The target is tRNA (adenine(22)-N(1))-methyltransferase.

Target sequence: MKLSHRLETIASFVRRGSIIADIGTDHGYIPIYLVKEGISPRALAMDVRKGPLERAKRHVHEYGLEDRICLRQSDGLHKLEAGEADTIVIAGMGGELMVRILEEGRHVFESTERLILSPQSEPGNVRRFLETNGFCILRETMVRDEGKYYTVIEAGHGMMKYSRDCFYEYGRCLIEEKNGVFAGYLEKEKKTVEELIEKLSQNHSESARRRLMELKERQKIIKEAQDEMQGTD

Starting nanobody, numbered sequentially along the chain: EVQLVESGGGVVQPGGSLRLSCAASGFTDSNGRMYWYRQAAGIERELIATINSRGVPMYVDSVKGRFTISRDNSENTMYLQMNSLRAEDTGLYYCARRLDPNSEELYWGQGTLVTVSS

Modelled complex:
């Protein structure tokens, strides 16, 4: 079985012996890989939609893993019972939906040892949610896959509080380790924001003015992240 | 000086009960998740139950309703109460846990033998 670079990276964060719940499963690839490779002795593959679950069910059957991988229809974490998994994987969705899923899944927080999260948007909201809900970020990475950038966040129980907004928006772990993929991503972000500011500066509408203020704030945070990466200490 | 010592195994008739214990010592995280695995002759170890630091259990389907995992954090001991034992429950029972919260590998005890036969 071959995982995409993105999925392989997500799977690499799972500790041996972990029992995972894969929320919004994509054909069941992560659960199948982890169980087949002997990393996870059991897994749950969950999705709100029947189509993805039927695809995952076929794949699980093709690998002969029905005895170890449970398919379950669930709106996020609603149907996951406390103690069924020690590790929750949520990937392939935006950060606002991810936060909602986690908010509505508080009943599993005490039994969860690790969250492995890959938000496609609003990672700052995800990091702030973790901070305010008794989690701390243990490690992060960024992967480039087919031209898109994906972050992967591993969290466990603990306290965290970051001193600068860039750490929430872009990831303290990525900044401090001077992650090379992240450096490329941040440079792309900088250029994109610069171009948008230039184009919008020619528009004097009220909506353009509000958008310009947002972009200038983003530009400030990007500069903070670049300063931290260049070893200001 | 890290140790996991299983005890309580023995020979029992089908339908009988046994209580296994796993005493842990020397671990830096005394409250880490603990696991019971079993290994029948000629096959690989399989997870049967696990319990987190707060006492929340998980069971595989083959033992759910018959086995009860529990722990006493003050004594660093985990237990497995096995009821309604069947011949297929025969095997070497291991406890396992991580050396510390960040360990990627499980540390294993020596195992205790359970034989279910008439």
């Amino acid at each position: 079985m071959k995982l995409s670079h993105r999925l392989e990276t997500i799977a690499s964060f799972v500790r041996r012996g972990s029992i995972i719940a894969d929320i919004g499963t994509d054909h069941g690839y992560i659960p199948i890989y982890l169980v087949k490779e002997g990393i996870s002795p059991r897994a749950l593959a969950m999705d709100v939609r029947k189509g993805p679950l039927e695809r995952a069910k076929r794949h699980v059957h093709e690998y002969g893993l029905e005895d170890r991988i449970c398919l379950r229809q669930s709106d996020g974490l609603h149907k996951l019972e406390a103690g069924e998994a020690d590790t929750i994987v949520i990937a392939g969705m935006g950060g606002e939906l991810m936060v909602r899923i986690l908010e509505e899944g508080r009943h599993v927080f005490e039994s969860t040892e690790r969250l492995i999260l890959s938000p496609q948007s609003e990672p700052g909201n995800v990091r702030r949610f973790l901070e305010t809900n008794g989690f701390c970020i243990l490690r992060e990475t960024m992967v480039r896959d087919e031209g898109k950038y994906y972050t992967v966040i591993e969290a466990g129980h603990g306290m965290m509080k970051y001193s600068r907004d860039c750490f929430y928006e872009y990831g303290r772990c990525l900044i401090e380790e001077k992650n090379g993929v992240f450096a490329g991503y941040l440079e792309k972000e900088k250029k994109t924001v610069e171009e948008l500011i230039e184009k919008l500066s020619q528009n004097h509408s009220e909506s353009a003015r509000r958008r310009l203020m947002e972009l200038k704030e983003r530009q400030k945070i990007i500069k903070e992240a670049q300063d931290e990466m260049q070893g200001t200490d | 000086e890290v140790q996991l010592v299983e005890s309580g195994g023995g020979v029992v008739q089908p339908g009988g009960s046994l209580r296994l214990s796993c005493a842990a010592s020397g671990f830096t995280d005394s409250n880490g998740r603990m696991y019971w695995y079993r290994q029948a002759a000629g096959i690989e170890r399989e997870l049967i139950a696990t319990i987190n630091s707060r006492g929340v259990p998980m069971y595989v389907d083959s033992v759910k309703g018959r086995f009860t995992i529990s722990r006493d954090n003050s004594e660093n001991t985990m237990y497995l109460q096995m009821n309604s034992l069947r011949a297929e429950d025969t095997g070497l029972y291991y406890c396992a846990r991580r050396l510390d919260p960040n360990s990627e590998e499980l540390y294993w005890g020596q195992g205790t033998l359970v034989t279910v036969s008439s």

All structures were computer models, and the effects on binding were predicted from them rather than measured.

The first candidate, R33Q+T50V+E104D, was expected to enhance affinity. In CDR1, Arg33 had formed salt bridges with target Asp86 and Glu113, whereas Gln33 lay against Asp86 and hydrogen-bonded to it. Val50, like the threonine before it, only grazed target Ile19. In CDR3, Asp104 gained a backbone-to-backbone hydrogen bond with target Arg16, and elsewhere binder Arg54 reached target His157. No single replacement could be credited, and all three entered the parent sequence, the best design so far.

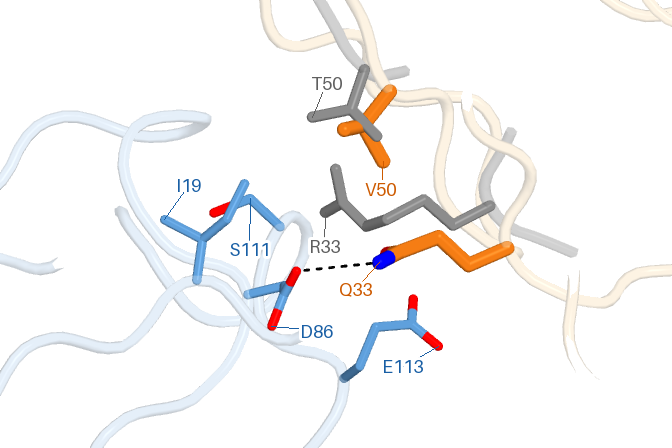
R33Q and T50V near target Ile19, Asp86 and Glu113, with old side chains gray, new ones orange and target residues blue. These views use one predicted model apiece and draw its polar contacts as dashes; the discussion ignores those that don't recur across predictions.

N102L, in CDR3, was expected to reduce affinity sharply. Asn102 had made only marginal contact with target Arg114, yet the leucine variant could not be placed reliably on the target. So slight a contact did not explain the loss, and the parent sequence was kept.

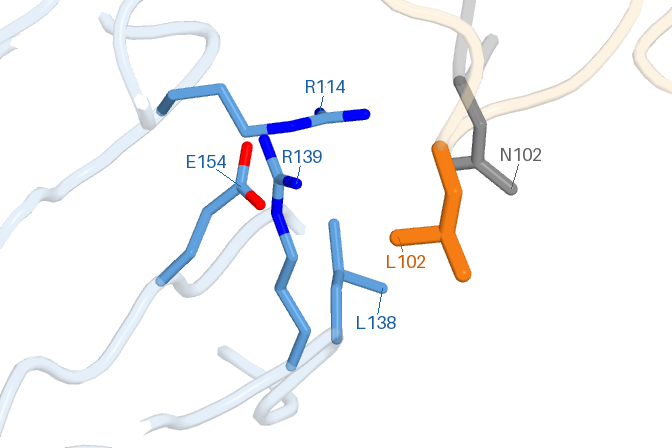
N102L with target Arg114, Leu138, Arg139 and Glu154.

Reduced affinity was predicted for P101L+N102S. Leu101 preserved the proline's backbone hydrogen bonds to target Arg15 and Arg114, while Ser102 made no consistent contact. Binder Tyr35 also lost its hydrogen bond to the backbone of target Gly17. Removing the proline ring may have loosened CDR3, but the two replacements were not separated.

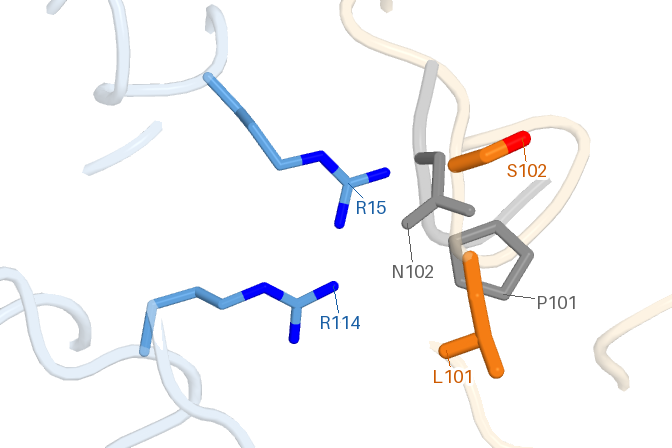
P101L and N102S beside target Arg15 and Arg114.

Q33R+V50T+M58Y was expected to reduce affinity greatly. The restored Arg33 recovered its salt bridge with target Glu113, and Thr50 remained peripheral. In CDR2, Tyr58 covered the same target residues as methionine had: Ile19, Gly83 and Glu84. Binder Tyr35 lost both its hydrogen bond and its packing with target Gly17, although CDR3 gained some packing nearby. The larger residues at 33 and 58 may have changed how the nanobody sat.

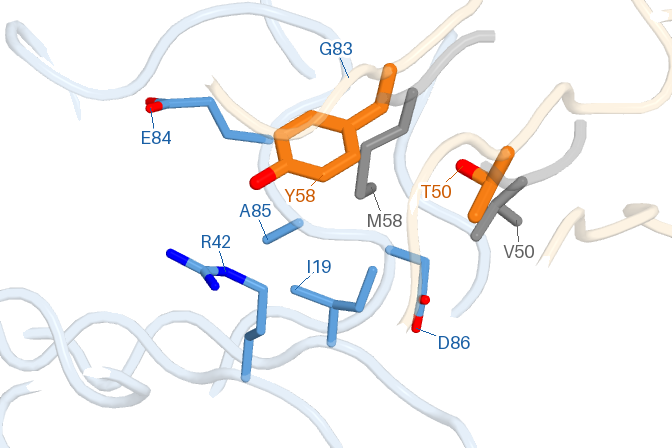
M58Y and V50T with target Ile19, Gly83, Glu84 and their neighbors.

For Y35Q+R98E+D104Y, the prediction was a large reduction in affinity, with no dependable model of the complex. All three original residues had hydrogen-bonded to the backbone of one target loop, Tyr35 at Gly17 and both Arg98 and Asp104 at Arg16. Glutamate at 98 might have seemed a good partner for nearby target Arg15, but disturbing three contacts with this loop probably outweighed any charge benefit.

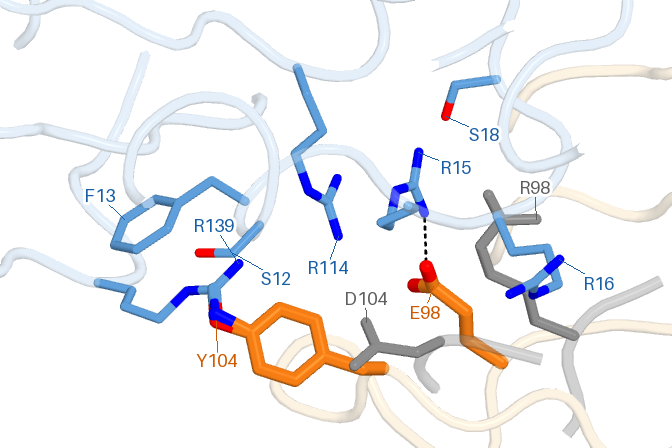
R98E and D104Y among target residues including Arg15, Arg16 and Arg139.

The CDR2 replacement R54L was expected to reduce affinity. Arg54 had rested against target Glu110 and His157, whereas Leu54 met target Ser111 and the nanobody shifted. New contacts formed around target Gly83, but binder Tyr35 lost its hydrogen bond and binder Leu47 left target Ile19. The long, basic side chain appeared to help set the binding orientation.

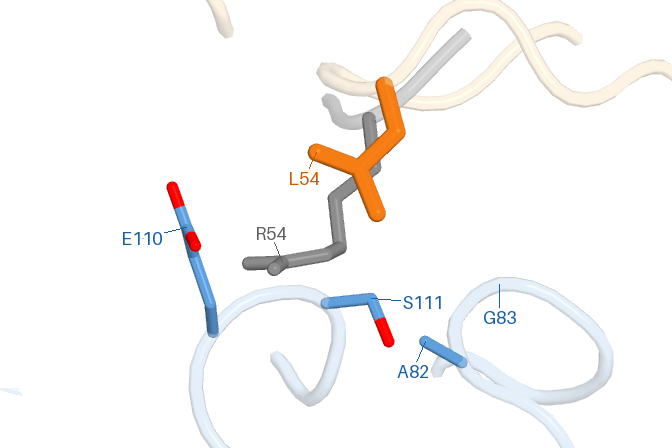
R54L near target Gly83, Glu110 and Ser111, with the old binder superimposed on the new pose.

P57S+M58V+S103K brought a steep reduction in expected affinity, and its binding mode was uncertain. Pro57 and Ser103 had scarcely reached the target, while Met58 had packed against the patch around target Ile19. Valine may have been too short there, though losing the proline's rigidity or placing a lysine near target Arg15 could also have contributed.

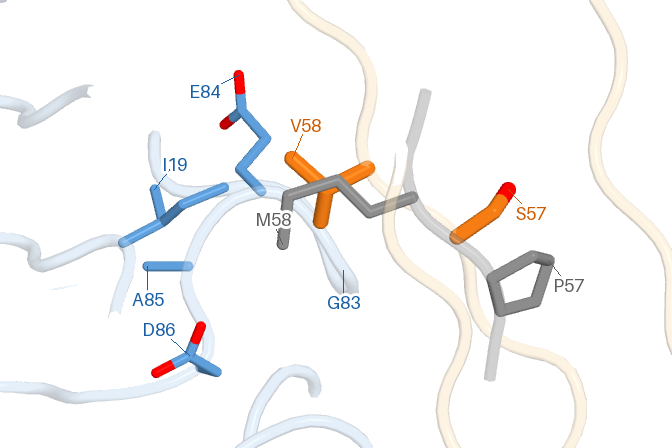
M58V and P57S facing target Ile19 and Gly83 through Asp86.

Y35F+S103M was predicted to reduce affinity. Phe35 still lay on target Gly17 but lacked the hydroxyl to bond with its backbone, and Met103 stayed at the fringe of target Arg15. Binder Glu105 lost its salt bridge with target Arg16, while binder Asp61 gained one with target Arg42. A looser hold on the Arg16–Gly17 loop of the target was a plausible cause.

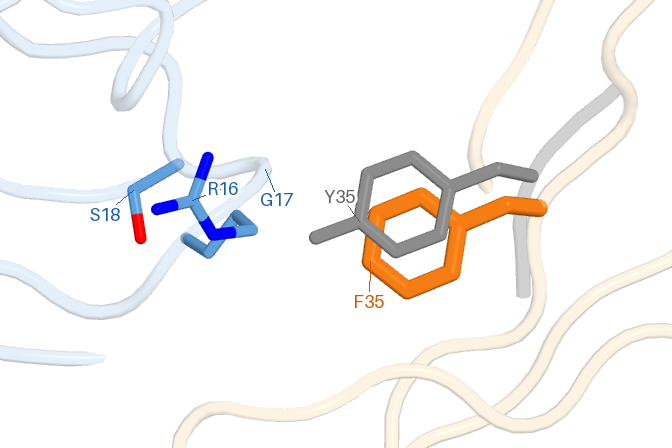
Y35F against target Arg16, Gly17 and Ser18.

With P101W, affinity was expected to fall substantially. Pro101 had made backbone hydrogen bonds to target Arg15 and Arg114, and the tryptophan variant had no well-defined placement. The bulky indole may not have fitted between those arginines, or the loop may have depended on proline's constrained shape.

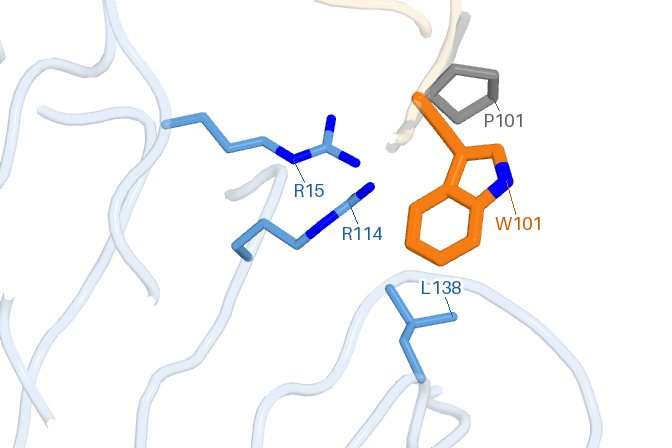
P101W with target Arg15, Arg114 and Leu138.

E105F was expected to reduce affinity severely. It removed the carboxylate that had formed a salt bridge with target Arg16, and no reliable complex emerged. As a lone replacement, it suggested that this charge pair mattered and that an aromatic ring was no substitute.

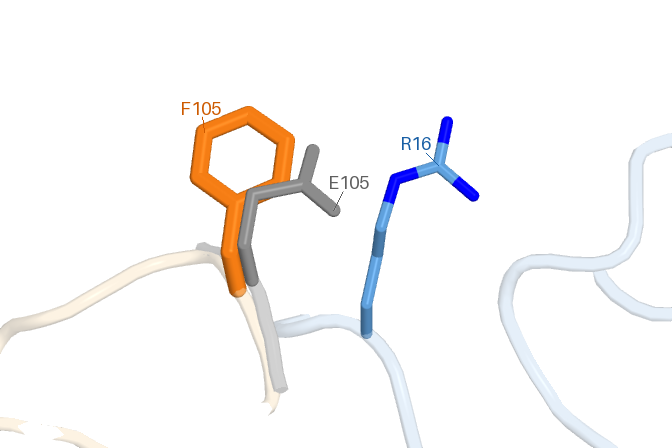
E105F next to target Arg16.

A large reduction in affinity was predicted for R98Q. Arg98 had packed against target Arg15, despite their shared charge, and hydrogen-bonded to the backbone of target Arg16. Glutamine removed the repulsion, but the model no longer settled on a binding mode. Neutrality alone was apparently insufficient, perhaps because glutamine could not reproduce the packing and bond geometry.

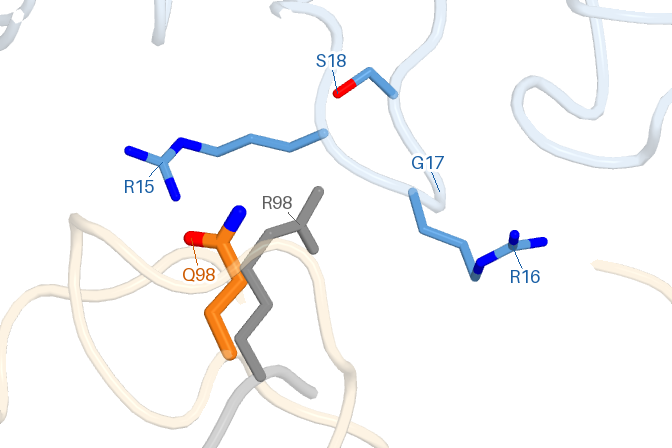
R98Q alongside target Arg15 through Ser18.

M58I+R98H was expected to enhance affinity. The branched Ile58 kept contact with target Ile19 and Gly83 and exchanged Glu84 for Ala85 and Asp86. His98, probably largely uncharged, retained the packing on target Arg15 and the bond to the Arg16 backbone without the like-charge pairing. Salt bridges appeared from binder Arg54 to target Glu110 and from binder Asp104 to target Arg139, although binder Tyr35 and Pro101 lost their hydrogen bonds to target Gly17 and Arg15, respectively. Better fit, less repulsion or both may have been responsible, and the pair joined the parent sequence.

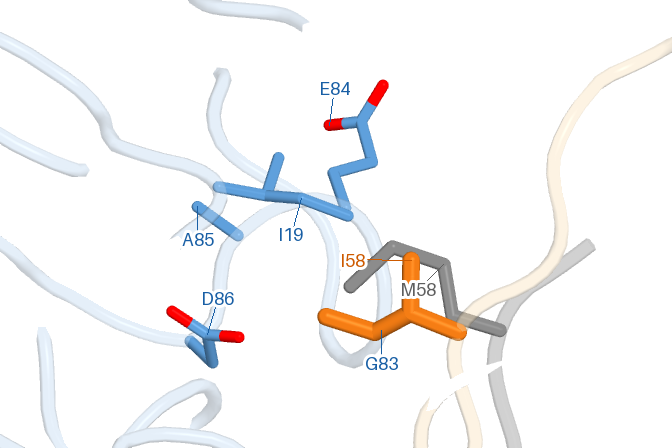
M58I with target Ile19 and Gly83 through Asp86.

Q33R+I58Y+H98Y was expected to reduce affinity markedly, and the complex could not be modeled with confidence. It replaced Gln33, which had bonded to target Asp86, Ile58 on the Ile19 patch, and His98 against target Arg15. Each new side chain was larger, so crowding was a reasonable inference, though not one assignable to a single position.

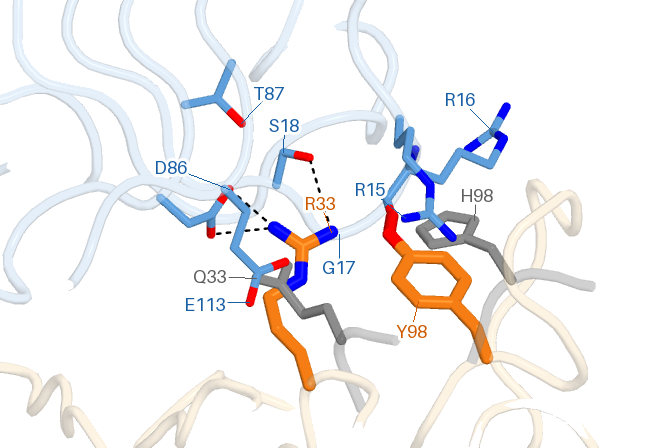
Q33R and H98Y near target Arg15, Arg16, Asp86 and Glu113.

For R54Y, predicted affinity was greatly reduced. Tyr54 still contacted target Glu110 and His157 but could not form arginine's salt bridge with Glu110. Neighboring binder residues suffered too: Asn52 lost contacts with target Ser111 and Glu113, and Ser53 lost its backbone bond to Glu113. Together with R54L, this suggested that packing could not replace a positive charge beside this acidic stretch.

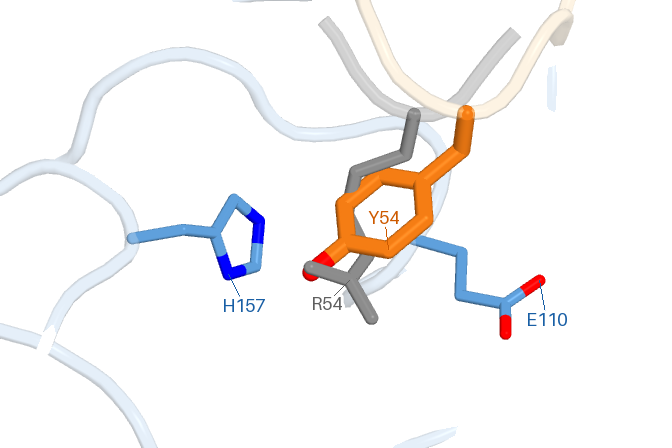
R54Y beside target Glu110 and His157.

Y35E+N102V+D104E was expected to reduce affinity. Glu35 still met target Gly17 but brought a negative charge close to target Asp86. Val102 only brushed target Leu138 and Arg139, and Glu104 kept both the backbone bond and the salt bridge made by aspartate. Repulsion at position 35 was the most evident explanation, though it was not tested alone.

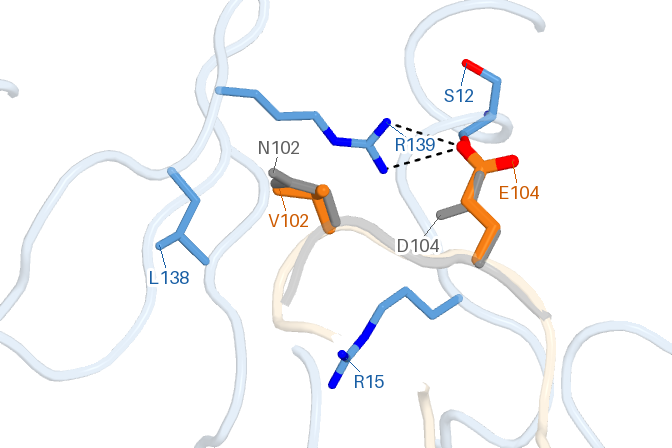
D104E and N102V with target Ser12, Arg15, Leu138 and Arg139.

N102L, made on the parent sequence now carrying Ile58 and His98, was expected to enhance affinity. Asn102 had hardly reached target Leu138, whereas Leu102 packed against both Leu138 and Arg139, whose nonpolar carbons suit a leucine. The same replacement had fared very badly before M58I+R98H, when Asn102 lay by target Arg114, so that pair may have repositioned CDR3 enough to accommodate it. Leu102 was carried forward.

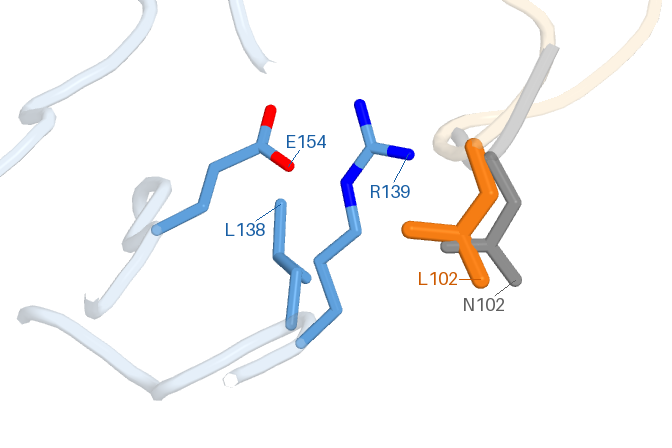
N102L with target Leu138, Arg139 and Glu154.

N52L was predicted to reduce affinity heavily. Asn52 had hydrogen-bonded to the backbone of target Glu110 and rested on Glu113. Leu52 touched target Asp86, Ser111 and Glu113, but its side chain offered no hydrogen bond. Binder Gln33 also lost its bond to target Asp86, and binder Ile58 its contact with target Ala85. A hydrophobic group seemed poorly suited to these acidic surroundings.

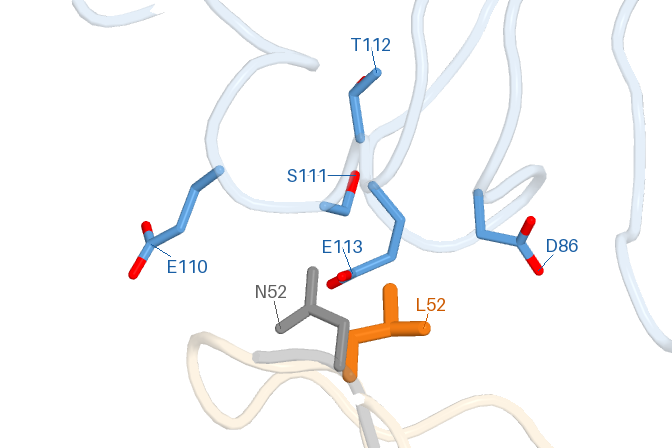
N52L amid target Asp86 and Glu110 through Glu113.

The best design overall carried R33Q+T50V+M58I+R98H+N102L+E104D. Its interface was modeled with confidence, and its expected affinity was greatly enhanced over that of the starting nanobody.

Final sequence: EVQLVESGGGVVQPGGSLRLSCAASGFTDSNGQMYWYRQAAGIERELIAVINSRGVPIYVDSVKGRFTISRDNSENTMYLQMNSLRAEDTGLYYCARHLDPLSDELYWGQGTLVTVSS

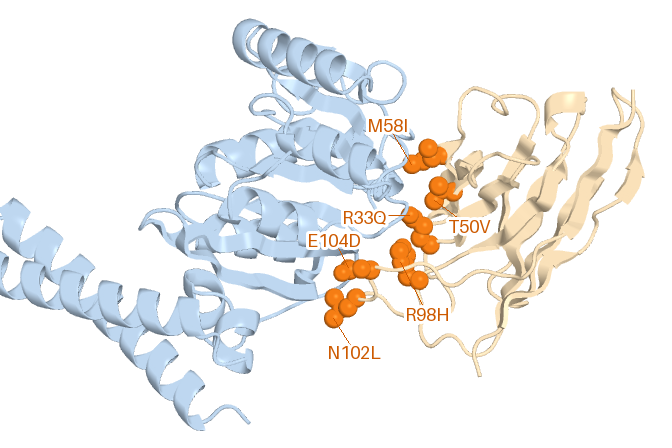
The whole final complex, with the target pale blue, the binder pale orange and side chains that differ from the start as orange spheres.

On the target's acidic side, around Asp86, Glu110 and Glu113, the predictions favored hydrogen-bonding binder residues (Gln33, Asn52 and Ser53) and a positive charge at Arg54. Over the patch around target Ile19, they favored medium-sized aliphatic side chains, with binder Ile58 supported by framework Leu47. The target loop from Arg15 to Gly17 was best served by binder Tyr35, a His98 that packed and hydrogen-bonded without a full positive charge, and the acidic Asp104 and Glu105, which paired with target Arg139 and Arg16, respectively. Binder Pro101 supplied a backbone bond to target Arg114, and Leu102 added packing at target Leu138, but helped only with Ile58 and His98 present.

Single replacements argued against leucine at 52, leucine or tyrosine at 54, glutamine at 98, tryptophan at 101 and phenylalanine in place of the acid at 105. Combined replacements argued, less directly, against tyrosine or valine at 58 and an acid at 35. Overall, the predictions favored adding hydrophobic contact where it cost no side-chain hydrogen bond or salt bridge at the replaced position.